User: The starting design is a nanobody with this sequence: QVQLVESGGGLVRPGGSLRLSCAASGSIRDFLALGWYRQAPGKQRELVARIEDDGTTDYADSVKGRFTISRDNAKNAVYLQMNSLKPEDTAVYYCNAVSLVRGHPVYWGQGTQVTVSS

Its target is a cupin from Streptomyces: MTTPAHSPADESADVVSLDVLAQRLLSEAQASTAGRAGRTVAALPGLRATLIALHAGQELAEHQAPGAALLGCLTGWVRLATAEQEWALHQRTLIPIPPEPHRLIADTPAVVMLIVRLT

Here is the predicted structure of the unmutated complex.
């Protein structure tokens, strides 16, 4: 067989403990020379959610305007910056990502969730 | 809509102290967080200290035990007391505010120079 069978409920139906995964990813990011760690937590047709841990001072840049996307913060402090504006996110906050180039800056060790519509 | 003006910078010898002040145009209770960042020549701007609306404080490891952030609601001001200053503390210090309004926009002051040298 070209692909092993998985039950329809195996990975995509499981409840994800974001707190547990966030702590694991923070530890991985602190141990990493890149200073970050990521994990896809949901992959659906047309939609992807990724958890990203960053150590303090890490910056991620996107030079292209994204499609529809949301940025959520689970722990720590991050800033979302465009050419003209900055927004701060702390735990339990969510922002639509502006459709323009942007940077994500971790001011503290932080975990964010990126939810992206796939075209 | 929010203006932040820093003062209190200057030249000080190693081991000395300075107190930075930041005057805000809005109410301090309108801010989710107030903080101080610094930027030395050729380096990235970094968080030094932050005070949240519930009074929680956080400090960079390099300044813990030497710097204290505080605020005075009656004077609409936030302060950074800097003790035991070292040459590596030399930088432009910026006041920073995170608004409580939706979207949590970030505001910066103009900066005040702190120079620690003999």
């Amino acid at each position: 067989m070209t692909t092993p069978a998985h039950s329809p409920a195996d990975e995509s139906a499981d409840v994800v403990s974001l707190d547990v995964l966030a702590q694991r990813l923070l530890s991985e990011a602190q141990a990493s020379t890149a200073g970050r760690a990521g994990r896809t937590v949901a992959a659906l047709p047309g939609l992807r959610a990724t958890l990203i841990a960053l150590h303090a001072g890490q910056e991620l840049a996107e030079h292209q305007a994204p499609g529809a996307a949301l940025l959520g913060c689970l722990t720590g402090w991050v800033r979302l910056a465009t050419a003209e504006q900055e927004w701060a996110l702390h735990q339990r906050t969510l922002i639509p990502i502006p459709p323009e180039p942007h940077r994500l800056i971790a001011d503290t060790p932080a975990v964010v969730m990126l939810i992206v519509r796939l075209t | 809509q929010v203006q932040l003006v820093e003062s209190g910078g200057g030249l000080v010898r190693p081991g000395g102290s300075l107190r930075l002040s930041c005057a805000a145009s809005g109410s301090i209770r309108d801010f989710l967080a107030l903080g101080w960042y610094r930027q030395a020549p050729g380096k990235q701007r970094e968080l030094v200290a932050r005070i949240e609306d519930d009074g929680t404080t956080d400090y960079a490891d390099s300044v813990k035990g030497r710097f204290t952030i505080s605020r005075d609601n009656a004077k609409n001001a936030v302060y950074l007391q800097m003790n035991s200053l070292k040459p590596e503390d030399t930088a432009v210090y910026y006041c920073n505010a995170v608004s409580l309004v939706r979207g949590h926009p970030v505001y910066w002051g103009q900066g005040t120079q702190v120079t620690v040298s003999s």

How does the nanobody sit on it?

Model: The predictions do not settle on a reliable placement, so no starting contacts can be named. All structures and binding outcomes here are computed, with no binder made or measured. Residues are numbered sequentially along each chain, not by an antibody scheme.

User: The first trial changes the binder's CDR1 and CDR3 loops. How should L32V+H104N rank against the starting design?

Model: About level in predicted binding. A smaller hydrophobic side chain at 32 and an amide in place of the ring at 104 leave the placement uncertain. Neither change is kept.

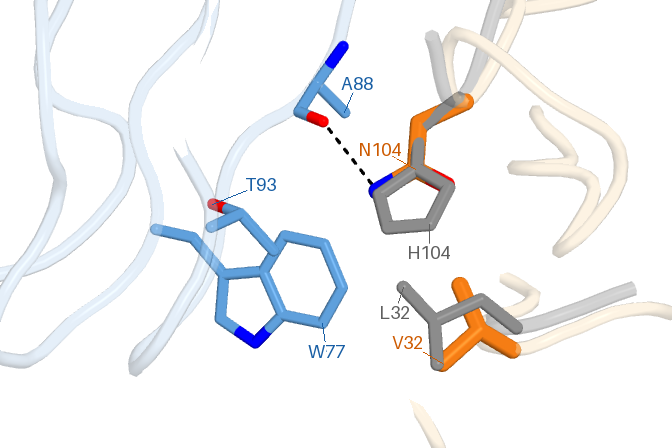
L32V+H104N near target W77, A88 and T93, with old side chains gray, new ones orange and target residues blue. The close-ups each come from a single predicted structure, whose polar contacts are dashed; the text follows the consensus of the predictions, so the two can differ.

User: Does D58E+H104Y cost any binding?

Model: Yes, predicted binding drops. The acid in CDR2 lengthens and CDR3 gains a larger ring, but without a dependable pose, contacts cannot explain the loss. The starting design stays.

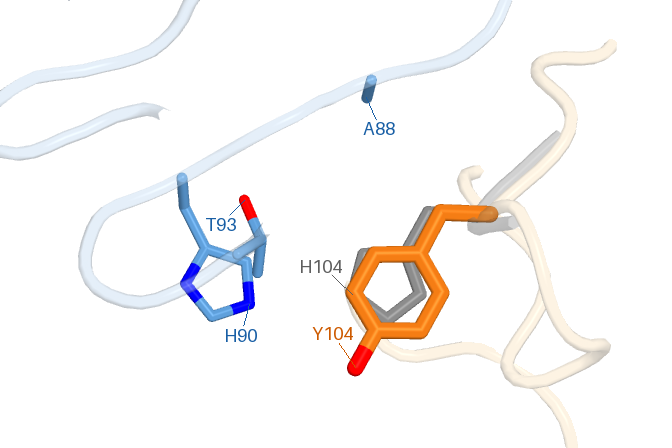
H104Y with target A88, H90 and T93.

User: Is T56R, in CDR2, an improvement or a regression?

Model: Neither; it is predicted to perform on par. Trading a small polar side chain for a long, positive one leaves the pose unresolved, and threonine stays.

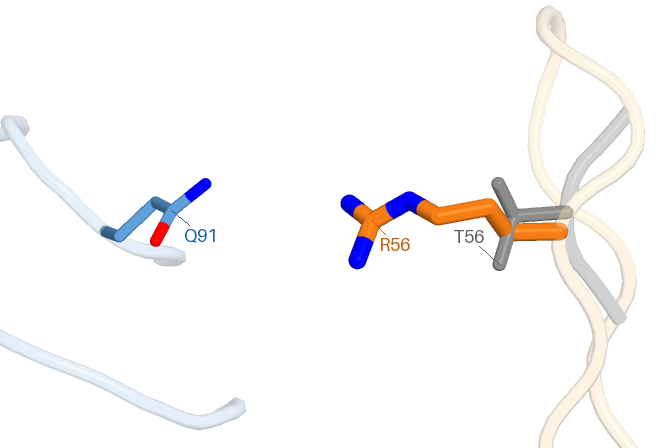
T56R with target Q91.

User: Where should P105L, in CDR3, rank against the starting design?

Model: Far above it in predicted binding. The nanobody now has a defined placement, with its L105 resting against target Q85 and W87. Leucine offers a flexible hydrophobic surface suited to a tryptophan ring. Removing proline may also free the backbone to lie along the target's strand. This becomes the best design so far.

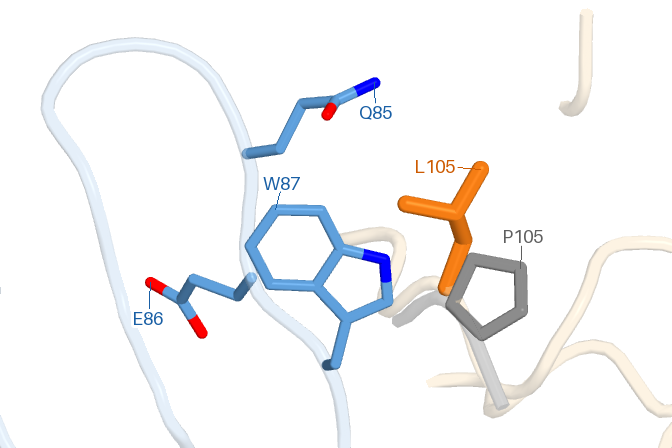
P105L with target Q85, E86 and W87.

User: With that leucine in place, does G103F cost any binding?

Model: Yes, the predicted loss is large. Like glycine, phenylalanine at this CDR3 position only grazes target W87, so its ring adds little. Binder H104 gains contact with target H90, which suggests the loop shifts to accommodate the bulk. The change is dropped.

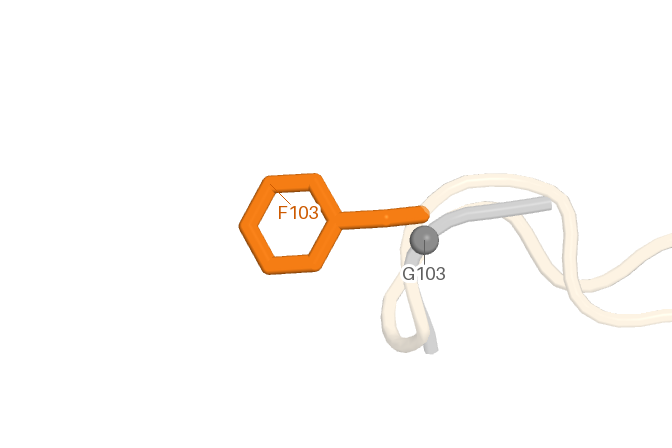
G103F, with no target residue near enough to draw.

User: Is G103N an improvement or a regression?

Model: A predicted regression, though milder than with phenylalanine. Asparagine also just brushes target W87, and a new hydrogen bond from binder E52 to target W77 does not compensate. The loop may need glycine's small size or backbone freedom, and G103 stays.

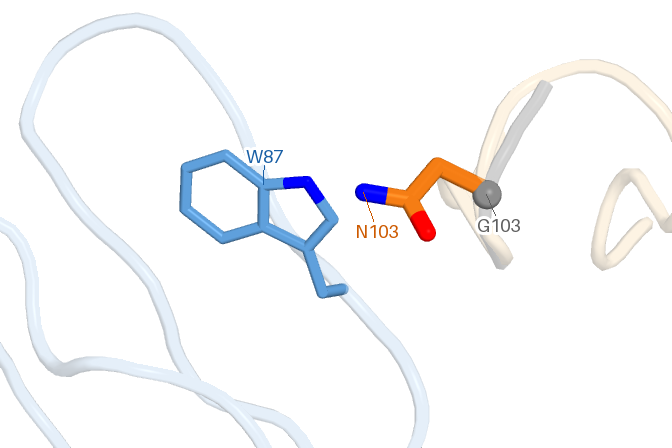
G103N with target W87.

User: How does T56R rank when made on the design carrying P105L?

Model: Level with that design in predicted binding. Neither threonine nor arginine holds a steady contact with the target, which probably explains the indifference. The change is not kept.

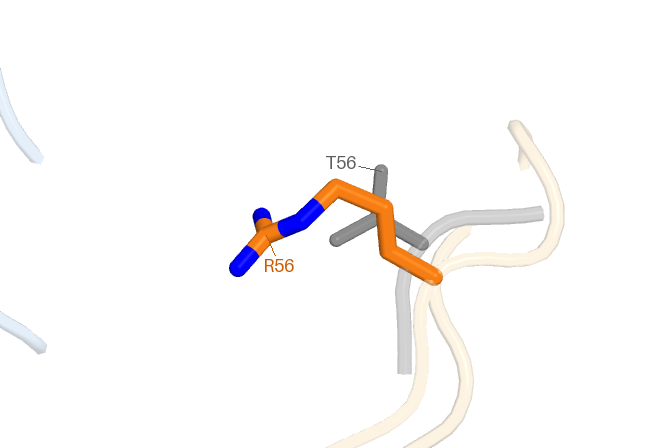
T56R, with no target residue within drawing range.

User: Does D53N+H104N cost anything in binding?

Model: No, it is predicted to gain binding. Binder residue 53, in CDR2, loses its negative charge but has no lasting target contact in either form. At 104, asparagine keeps what histidine had: a backbone-to-backbone hydrogen bond with target A88 and another hydrogen bond to that residue's backbone. These contacts do not explain the gain, and neither change can be credited alone. Both join P105L in the best design so far.

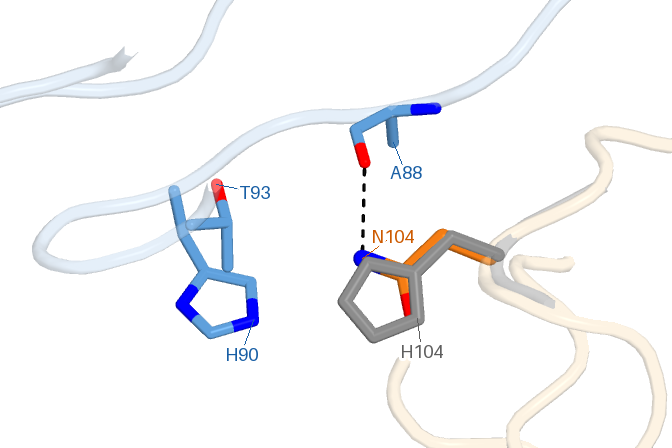
H104N with target A88, H90 and T93.

User: Is N104R an improvement or a regression from there?

Model: A large predicted regression. Arginine preserves the backbone pairing with target A88 but loses the additional hydrogen bond. A compact polar side chain can plausibly reach that nearby backbone, whereas arginine carries its donors too far out. N104 stays.

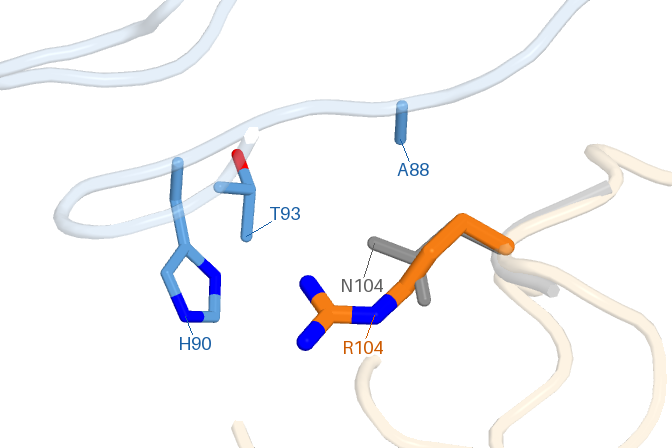
N104R with target A88, H90 and T93.

User: How should L105M+V106L, both in CDR3, rank against the best design so far?

Model: Below it in predicted binding. Where binder L105 packed against target Q85 and W87, methionine only skims those two and E86. Leucine at 106 retains valine's contacts with target R79, E86, W87 and A88, including the backbone hydrogen bond to E86. Looser packing at 105 is the likelier cause, though the trial does not isolate it. Both are discarded.

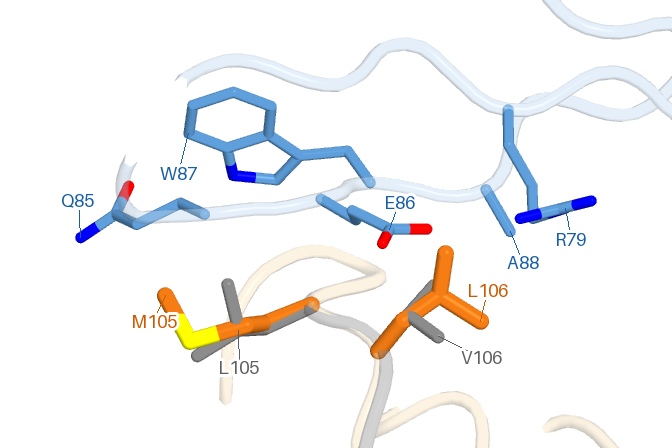
L105M+V106L with target R79, Q85, E86, W87 and A88.

User: Is there a binding cost to V98D+V106I, also in CDR3?

Model: Yes, a heavy one is predicted, and the placement becomes uncertain. Binder V98 lay against target A88, which binder V106 also touched. Aspartate may put an unpaired charge into this nonpolar contact, or isoleucine may crowd it. Both valines remain.

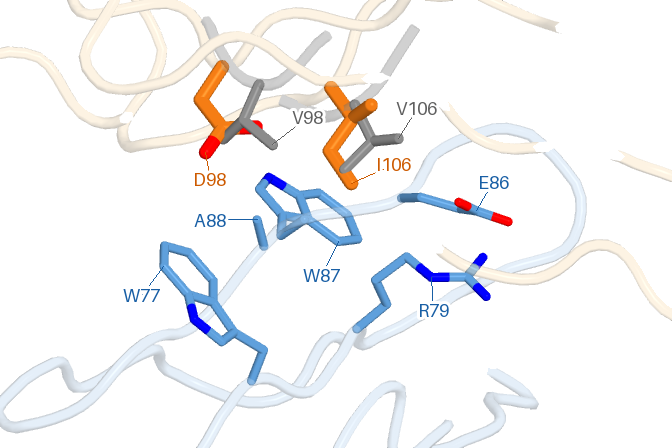
V98D+V106I with target W77, R79, E86, W87 and A88.

User: Is R50G+L105Y a step forward or back?

Model: A long step back in predicted binding, with no reliable pose left. Glycine removes the CDR2 side chain that lay against target W77, while tyrosine brings a bulky ring where leucine met target Q85 and W87. Either could be responsible, and neither is kept.

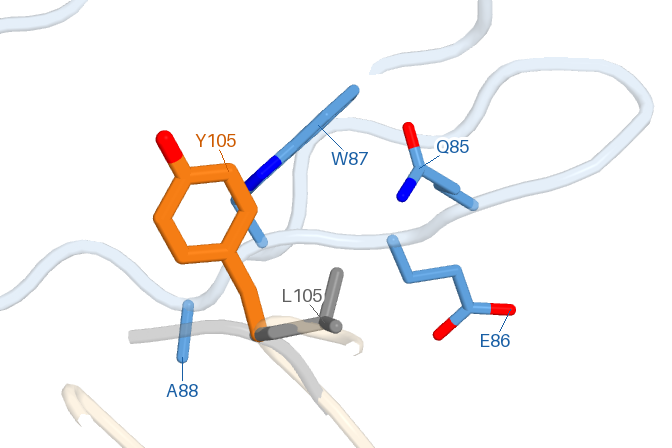
L105Y laid onto the earlier design's pose, with target Q85, E86, W87 and A88.

User: Where does R50S+G103M rank against the best design so far?

Model: Far below it in predicted binding, and again the pose is unresolved. Serine is probably too short to replace arginine against target W77. Methionine also replaces a glycine where both single changes fared poorly, so the loss cannot be assigned to binder position 50 alone. Both are dropped.

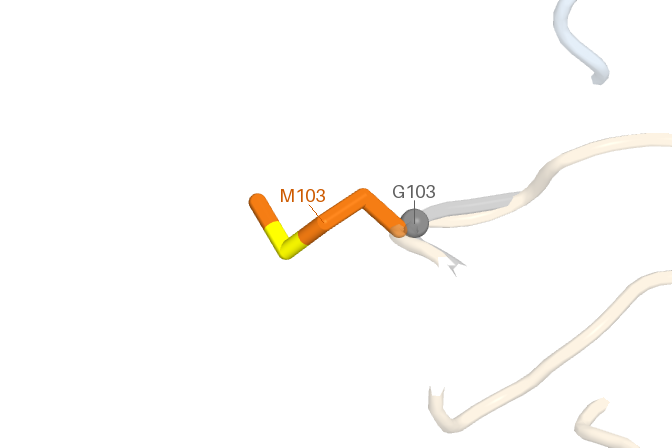
G103M, with no target residue close enough to show.

User: Does L105D cost any binding?

Model: Yes, a great deal is predicted to be lost. Aspartate forms a hydrogen bond to target W87 but gives up leucine's packing against target Q85 and W87. That bond probably cannot repay the lost hydrophobic contact and the cost of drawing a charge out of water. L105 stays.

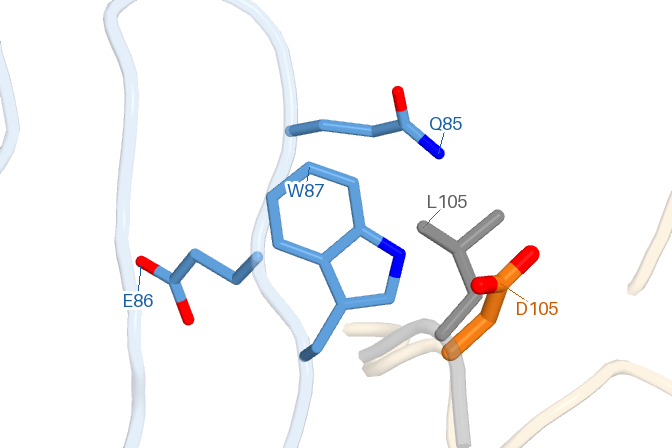
L105D with target Q85, E86 and W87.

User: Is R50Y+V106P an improvement or a regression?

Model: A severe predicted regression, without a trustworthy placement. Binder V106 paired its backbone with target E86, and proline, lacking an amide hydrogen, is poorly suited to such pairing. Tyrosine may also fit against target W77 less well than arginine did. Their effects cannot be separated, and neither carries forward.

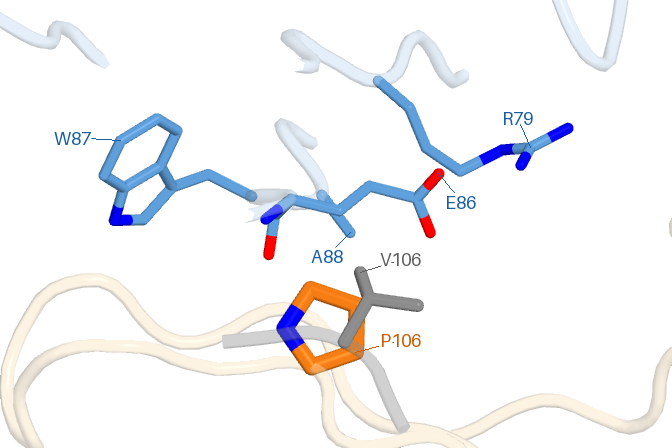
V106P with target R79, E86, W87 and A88.

User: How should A33Y, in CDR1, rank against the best design so far?

Model: Far below it in predicted binding. Alanine sat against target W77, and tyrosine touches both that residue and target H90. Elsewhere, however, binder E52 loses its packing with target W77, and binder V106 loses target R79. The large ring seems to push other parts of the interface apart, and A33 stays.

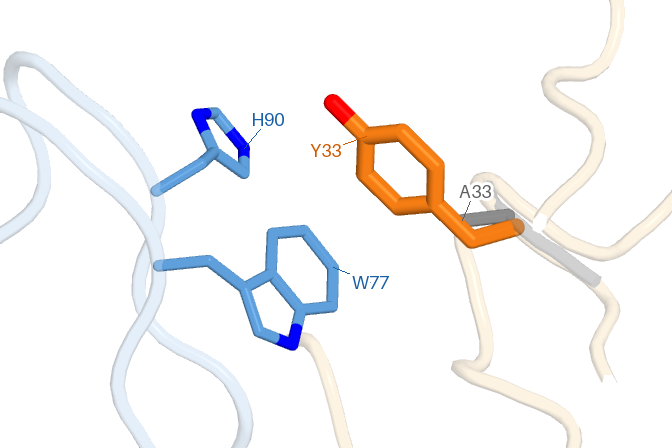
A33Y with target W77 and H90.

User: Does L32Q+G103I cost anything in binding?

Model: Yes, predicted binding falls sharply. Binder L32 packed against target W77 and H90, while glutamine offers only a hydrogen bond to H90. Isoleucine at 103 scarcely reaches target W87, much like glycine. Binder N104 gains packing with target A88, but binder V106 loses target R79. Lost hydrophobic contact and a constrained loop could both contribute, and neither change is kept.

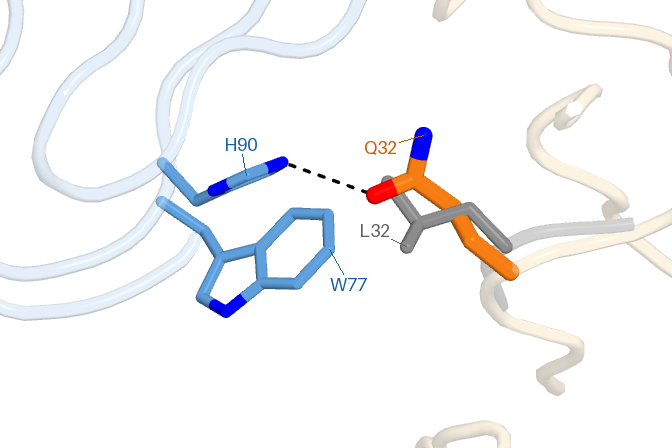
L32Q with target W77 and H90.

User: Which design is best overall?

Model: The one carrying D53N+H104N+P105L, which has a confidently modelled interface and is predicted to bind far better than the start. Its sequence is: QVQLVESGGGLVRPGGSLRLSCAASGSIRDFLALGWYRQAPGKQRELVARIENDGTTDYADSVKGRFTISRDNAKNAVYLQMNSLKPEDTAVYYCNAVSLVRGNLVYWGQGTQVTVSS

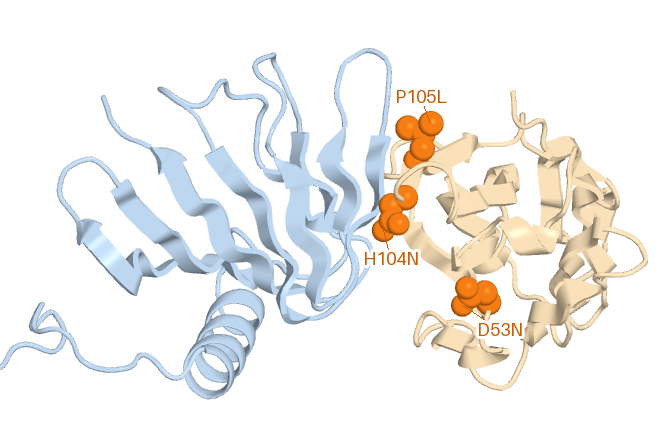
The whole final complex, with the target pale blue, the binder pale orange and side chains that differ from the start as orange spheres.

User: What does this target want from a binder?

Model: The predictions favor a CDR3 that runs along target Q85 to A88, pairing the backbones of binder N104 and V106 with target A88 and E86, respectively. The clearest preference is for leucine at binder position 105, against target Q85 and W87. Around it, the favored binder has a compact hydrogen-bonding side chain at 104, glycine at 103, and valines at 98 and 106, though those valines were only changed in pairs of changes.

A second patch centers on target W77, met by binder L32, A33, R50 and E52. Small size appears to suit 33, while paired changes suggest, less firmly, a hydrophobic side chain at 32 and arginine at 50. The framework contributes too, although no trial probes it: binder Y37 and L47 meet target D107, and binder W108 lies against target R79 and hydrogen-bonds to target E86.

In the binder, the predictions argue against proline or aspartate at 105, arginine at 104, a large ring at 33 and replacing G103, and probably against charge at 98 or proline at 106. They favor keeping snug nonpolar packing and backbone pairing over trading either for a new contact.